# Substitutions in a minibinder against Thalassospira MutT

The target is the DNA mismatch repair protein MutT from Thalassospira.

Target sequence: MAGPIFGTPRMGQSYNVQDCVYAVIKRENGDVAVARTPKGIVLLGGGVEDGESERDALYREAYEESGYRAHILSRLGFASQYVNNAAKDRFRLKRATFFLCELTEKIGPPVDQDHELLWLPYKEAHESLIRPFHRWALEFVR

Starting binder: DELSEEEIQELVEKLFDMDEEELISFAKEVKENGESDEVKEVILEFLSQNDDYNKFYKEVKKILK

This is the structural model for those sequences.
């Protein structure tokens, strides 16, 4: 199913496709899980590695970024976004599947030390997310 | 009221040619001139798609409010 495309590509620039998965997580009190990173506030998730299913990538990213086991409840949708990093000569079209998830048991400390799991009220999370396609996905649980 | 696809592309190409100081200055000009919400959204989306500038996202959003 085709989804929205966010961002405007730079004219004449080639973009590499990166398949990604992201978790939309809302707990009983209405707070939404996000990660604070050096780039800003983002959803838990990331790139699907070679030979990895979307589900396995989501479980791996949730553990690496939060230390928690994730449980996938449903598939929410698909959206893409252009992302530039000129300093690294990296131009990507991120093609993302978004899953409704919950975090269950803490498995251990997170692997990614530059990610901090935060629980924010919906409005604050929506306003703080730096990626338009993350904000779009969060709107499914408004 | 809405920008055409061509107008959006032209604005984005202009933004790609700006350094950080120019971008902050441009955001202030956009606010002072009372530009449309769509122009402001294009600027913010540009920052959100460019990891080189993401540290300025909050500052620019505050200026444009």
């Amino acid at each position: 199913m085709a989804g929205p495309i966010f961002g405007t590509p730079r004219m004449g620039q080639s973009y590499n496709v990166q398949d990604c998965v992201y978790a939309v997580i809302k707990r009983e009190n209405g707070d939404v899980a996000v990660a604070r990173t050096p780039k800003g506030i983002v959803l838990l998730g990331g790139g699907v590695e070679d030979g990895e299913s979307e589900r396995d990538a989501l479980y791996r990213e949730a553990y690496e970024e939060s230390g928690y086991r994730a449980h996938i409840l449903s598939r929410l949708g698909f959206a893409s976004q252009y992302v530039n990093n000129a300093a690294k000569d990296r131009f990507r079209l991120k093609r993302a599947t978004f899953f409704l998830c919950e975090l269950t048991e803490k498995i251990g400390p997170p692997v990614d030390q530059d990610h901090e799991l935060l629980w924010l009220p919906y409005k604050e999370a929506h306003e703080s997310l730096i990626r338009p396609f993350h904000r779009w996905a969060l709107e499914f649980v408004r | 009221d809405e920008l055409s696809e061509e107008e959006i592309q032209e604005l984005v190409e202009k933004l790609f040619d700006m350094d950080e100081e120019e971008l902050i200055s441009f955001a202030k000009e956009v606010k002072e001139n009372g530009e449309s919400d769509e122009v402001k959204e294009v600027i913010l989306e540009f920052l959100s798609q460019n990891d080189d500038y993401n540290k300025f996202y909050k500052e620019v959003k505050k200026i444009l409010k």

All structures and binding outcomes here are computed predictions, not measurements.

## Gln49 to Asn, Asp52 to Phe

Q: What do these substitutions do to the starting binder's affinity?

A: They sharply reduce predicted affinity. Binder Gln49, in helix 3, hydrogen-bonds to the backbone of target Thr8, and loop residue Asp52 to that of target Ala86 and Ala87. The mutant cannot be placed reliably, so the cause is uncertain, though a phenyl ring cannot make aspartate's bonds.

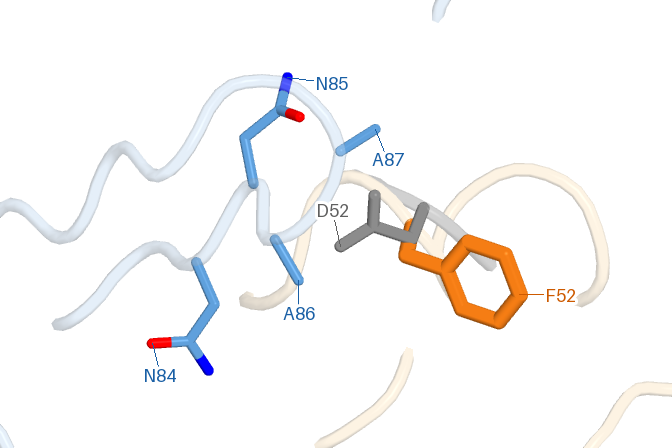
Asp52 to Phe, overlaid on the earlier pose near target Asn84 through Ala87 (old side chain gray, new orange, target blue). Here and below, any dashes link polar atoms that lie close in one sampled model; the text counts only contacts that most of the models share.

## Phe16 to Tyr, Lys55 to His

Q: How does this mutant stack up against the starting binder?

A: It is ahead on predicted binding and becomes the current lead. In helix 1, binder Phe16 rests against target Arg10 and Asn84. Tyrosine keeps the Arg10 contact and hydrogen-bonds to Asn84 and the target's Thr8 backbone, while binder Glu13 gains a salt bridge to Arg10. Neither residue at binder position 55 touches the target consistently, so the added hydroxyl probably explains the gain.

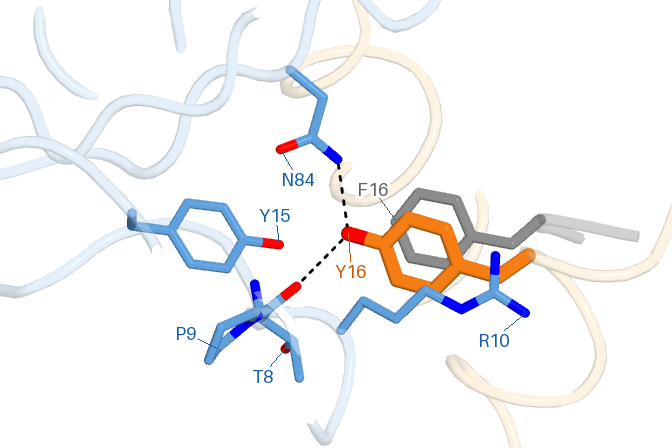
Phe16 to Tyr near target Thr8, Arg10 and Asn84.

## Tyr16 to Phe, Asp52 to Pro

Q: True or false: relative to the current lead, this pair favors binding.

A: False; it is predicted to disfavor binding strongly, and no dependable complex emerges. Both side chains lose their hydrogen-bonding groups. Since the starting binder docks with Phe16, suspicion falls on proline, which may also distort the loop.

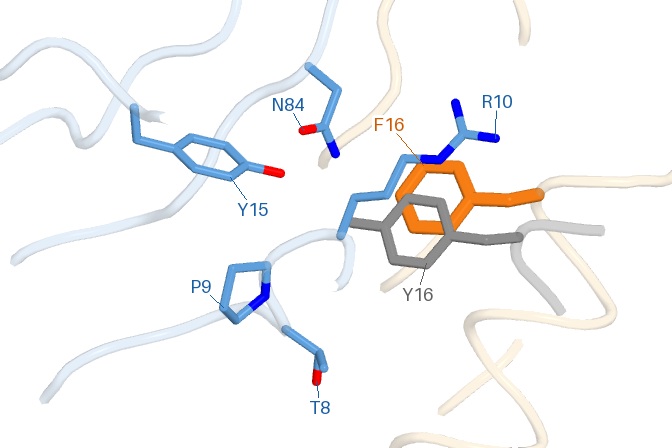
Tyr16 to Phe near target Thr8, Arg10 and Asn84.

## Tyr16 to Gln, Asp17 to Tyr

Q: Describe how this mutant binds compared with the current lead.

A: It is predicted to bind far more weakly, with its position unresolved. Target Arg10 plausibly loses two helix 1 partners: the ring of Tyr16 and the charge of Asp17, which formed a salt bridge with it.

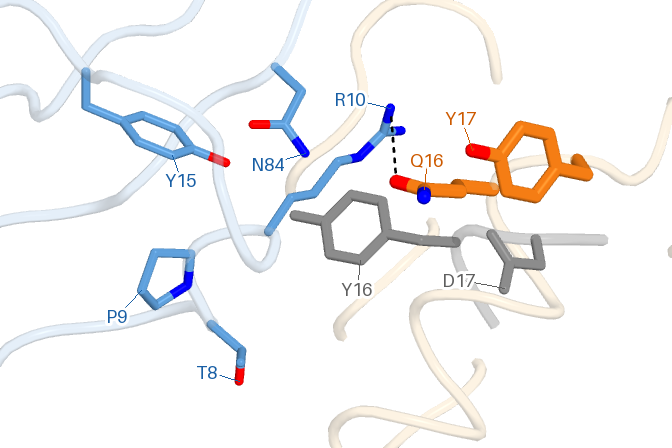
Tyr16 to Gln and Asp17 to Tyr near target Arg10 and Asn84.

## Gln49 to Asp, Asn54 to Ala

Q: Would you expect these substitutions to help engage the target?

A: No, they are expected to hinder engagement greatly. The shorter binder Asp49 keeps its backbone bond with target Asn84 but no longer reaches Gly7 or Thr8. In helix 4, Ala54 merely touches target Lys39, whose backbone Asn54 hydrogen-bonded. Binder Glu45 also lets go of target Gly7.

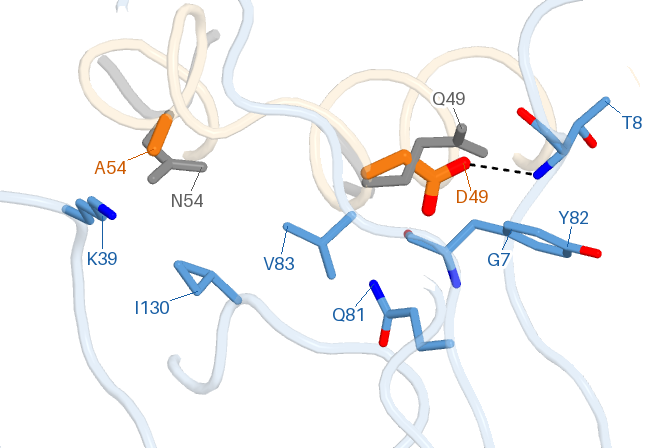
Gln49 to Asp and Asn54 to Ala near target Gly7, Thr8 and Lys39.

## Tyr16 to Glu, Asn50 to Thr

Q: What happens to affinity when this pair is introduced?

A: Predicted affinity falls steeply, leaving no trustworthy bound structure. Binder Tyr16 and loop residue Asn50 both hydrogen-bond to target Asn84, so replacing them together may leave it poorly held.

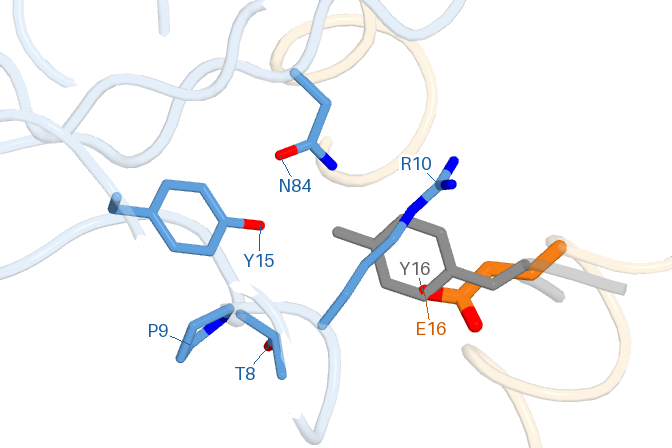
Tyr16 to Glu near target Thr8, Arg10 and Asn84.

## Ser48 to Gly, Asn54 to Ser

Q: A basic question, but what do these substitutions do to affinity?

A: They raise predicted affinity, and the mutant becomes the current lead. In helix 3, Ser48 leans on target Pro132, whereas Gly48 hydrogen-bonds through its backbone to target Gln81 and Arg131. Binder Ser54 preserves the bond to the target's Lys39 backbone. Binder Glu45 now meets target Pro132, and binder Tyr57 reaches target Ile130 and Arg135. Smaller side chains seem to let the helices settle closer, though neither substitution is tested alone.

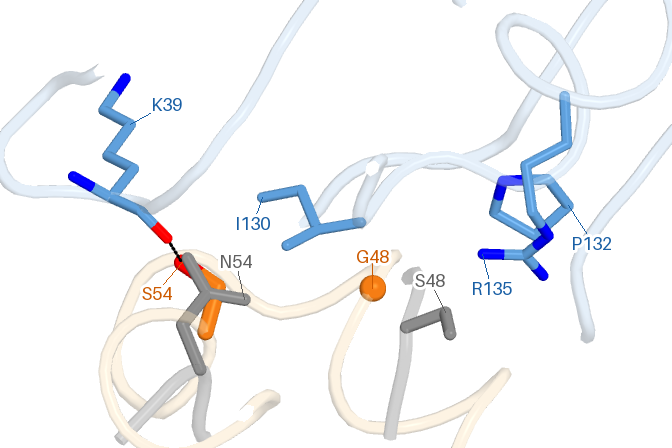
Ser48 to Gly and Asn54 to Ser near target Lys39, Ile130 and Pro132.

## Gln49 to Glu, Lys61 to Met

Q: How does this mutant stack up against the current lead?

A: It is behind on predicted binding. Binder Glu49 keeps glutamine's contacts but puts a charge beside the target backbone, which may be costly. In helix 4, Met61 touches target Glu127 without lysine's hydrogen bond to its backbone. Binder Tyr16 also loses its bond to target Thr8.

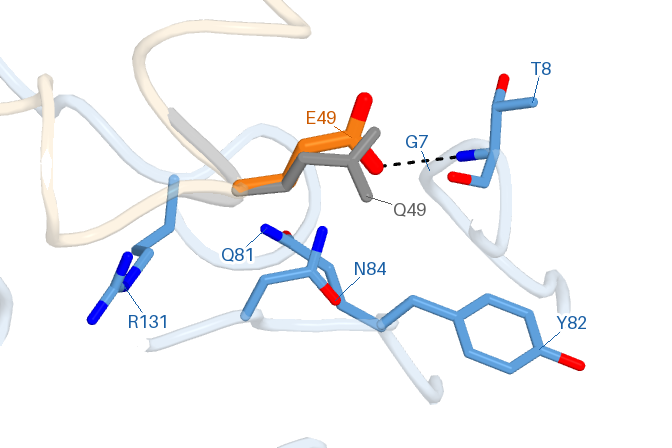
Gln49 to Glu near target Gly7, Thr8 and Asn84.

## Tyr16 to Phe, Gln49 to Asn

Q: True or false: this pair improves on the current lead's binding.

A: False; predicted binding is about the same, and the lead stays. Binder Phe16 gives up tyrosine's hydrogen bonds but lies against target Arg10 and Asn84. Binder Asn49 trades target Gly7 and Thr8 for a hydrogen bond to Gln81, which may compensate.

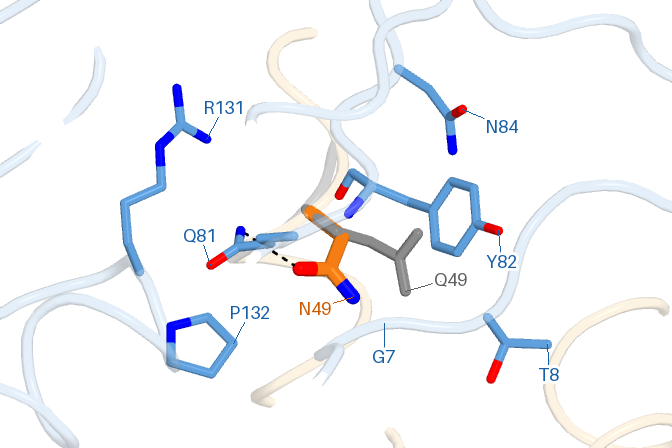
Gln49 to Asn near target Gly7, Thr8 and Gln81.

## Tyr16 to Phe, Gly48 to Arg

Q: Describe this mutant's binding relative to the current lead.

A: It binds far more weakly in the model. Binder Arg48 loses glycine's backbone bonds and brings its positive charge close to target Arg135, while binder Glu45 and Tyr57 lose their hold on that patch. Binder Phe16 again lacks hydrogen bonds, but the previous mutant tolerates it, so crowding and repulsion are likelier causes.

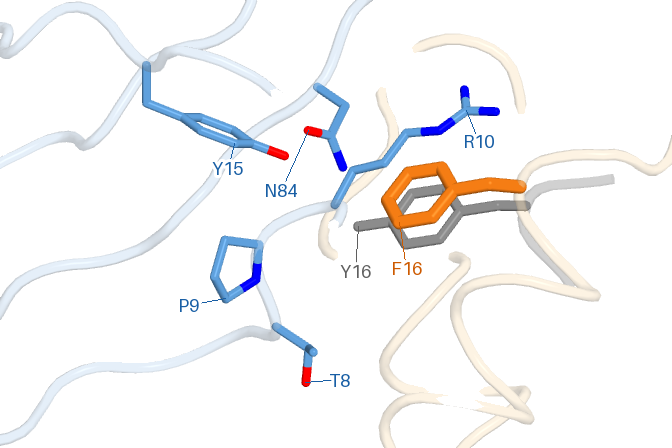
Tyr16 to Phe near target Thr8, Arg10 and Asn84.

## Glu45 to Asp, Tyr53 to Phe

Q: Would you expect this pair to help engage the target?

A: Yes, it is predicted to help, and both substitutions join the current lead. In helix 3, Asp45 stays against target Pro132 and adds a salt bridge to Arg135, suggesting that the shorter acid places its charge better. Binder loop position 53 has no lasting target contact before or after, though an indirect contribution is possible.

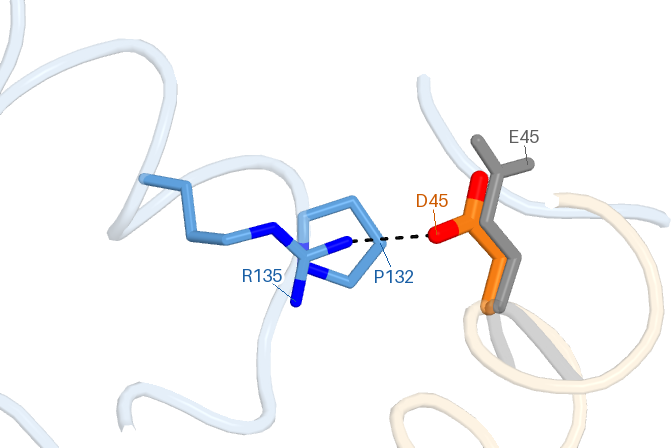
Glu45 to Asp near target Pro132 and Arg135.

## Gln49 to Leu, Ser54 to Gln

Q: What happens to affinity with these substitutions?

A: Computed affinity falls sharply. Binder Leu49 touches target Gly7 and Tyr82 but cannot hydrogen-bond to Thr8. Binder Gln54 presses against target Lys39 and Ile130 without serine's hydrogen bond. Backbone bonds from binder Gly48 to target Gln81 and binder His55 to target Lys39 also vanish, as though added bulk pries the surfaces apart.

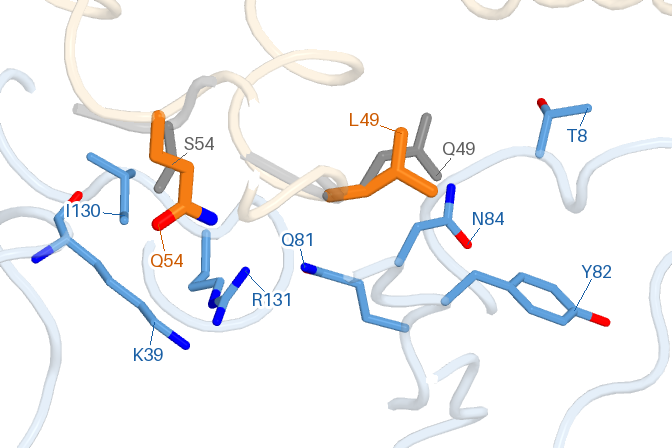
Gln49 to Leu and Ser54 to Gln near target Lys39, Tyr82 and Ile130.

## Tyr16 to Phe, Ser54 to Asn

Q: What does restoring these two starting residues do to affinity?

A: It greatly reduces predicted affinity. Binder Phe16 forfeits the hydroxyl's bonds, and binder positions 54 and 55 both lose their bonds to the target's Lys39 backbone. Asn54 makes its bond in earlier designs but here only rests on target Lys39 and Ile130, so the present fit may need a smaller residue.

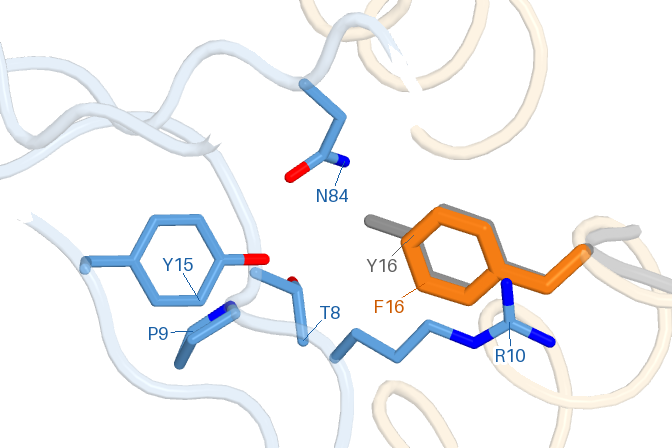
Tyr16 to Phe near target Thr8, Arg10 and Asn84.

## Gln49 to Leu, Asn50 to Tyr

Q: How does this mutant stack up against the current lead?

A: It trails on predicted binding. Binder Leu49 loses the bond to target Thr8, though its backbone gains one to Asn84. Binder Tyr50 lies against target Asn84 and Ala86 without asparagine's hydrogen bond. The new packing apparently does not repay the lost side-chain bonds.

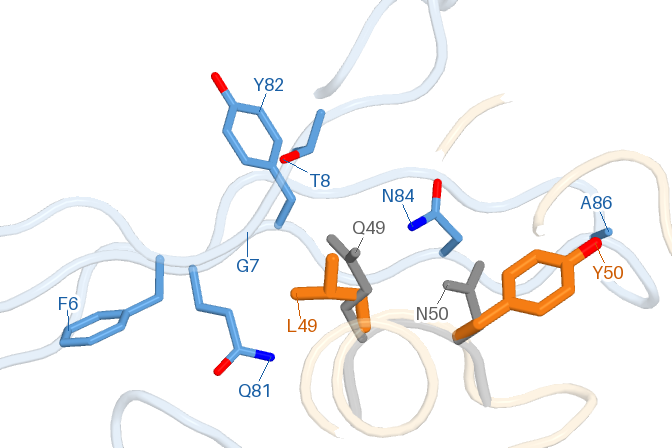
Gln49 to Leu and Asn50 to Tyr near target Thr8, Asn84 and Ala86.

## Gly48 to Asn, Asp51 to Glu

Q: True or false: relative to the current lead, these substitutions favor binding.

A: False; modelled binding is far weaker. In the binder's loop, Glu51 keeps aspartate's salt bridges to target Lys39 and Arg131 and adds one to Arg90. However, binder Asn48 swaps glycine's backbone bonds for a bond to target Ile130, and helix 4 loses contacts with target Lys39 and Ile130. Bulk at position 48 probably outweighs the extra bridge.

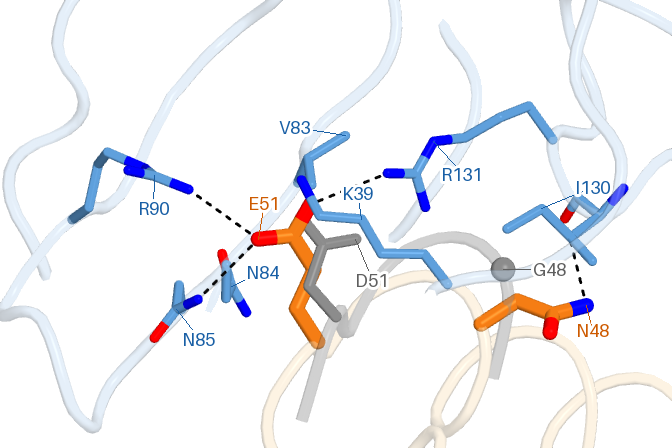
Asp51 to Glu and Gly48 to Asn near target Lys39, Arg90, Ile130 and Arg131.

## Gln49 to Glu, Asp51 to Tyr

Q: Describe how this mutant binds compared with the current lead.

A: It is predicted to bind much more weakly. Binder Tyr51 hydrogen-bonds to target Arg131 but loses both salt bridges, and neighboring Asp52 releases target Ala86. Binder Glu49 keeps glutamine's contacts, yet it appears in an earlier setback and may share the blame.

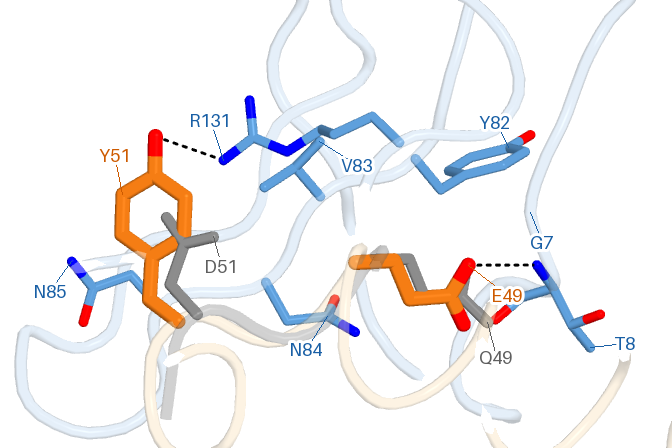
Asp51 to Tyr and Gln49 to Glu near target Thr8, Asn84 and Arg131.

## What this target wants from a binder

The best design carries Phe16 to Tyr, Glu45 to Asp, Ser48 to Gly, Tyr53 to Phe, Asn54 to Ser and Lys55 to His. Its predicted binding is far better than the starting binder's, and its interface is modelled with confidence.

Final binder: DELSEEEIQELVEKLYDMDEEELISFAKEVKENGESDEVKEVILDFLGQNDDFSHFYKEVKKILK

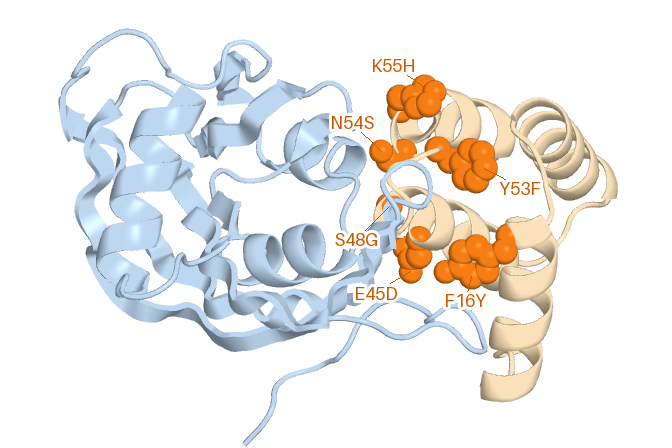
The final complex, with the target pale blue, the binder pale orange and substituted side chains as orange spheres.

The predictions favor a polar binder segment, Gln49, Asn50, Asp51 and Asp52, hydrogen-bonded along target Asn84 through Ala87. They favor acids at binder positions 45 and 51, facing target Arg135 and the Lys39 and Arg131 pair respectively. Binder position 16 does best with an aromatic ring against target Arg10, preferably tyrosine. Glycine at 48 and serine at 54 appear to allow close backbone contact and bring binder Tyr57 onto the target.

The predictions disfavor bulk at binder positions 48 and 54, acids or leucine at 49, nonaromatic residues at 16, and loss of Asn50 or the acids at 51 and 52. Because every mutant changes two residues, each of these single-position preferences remains an inference.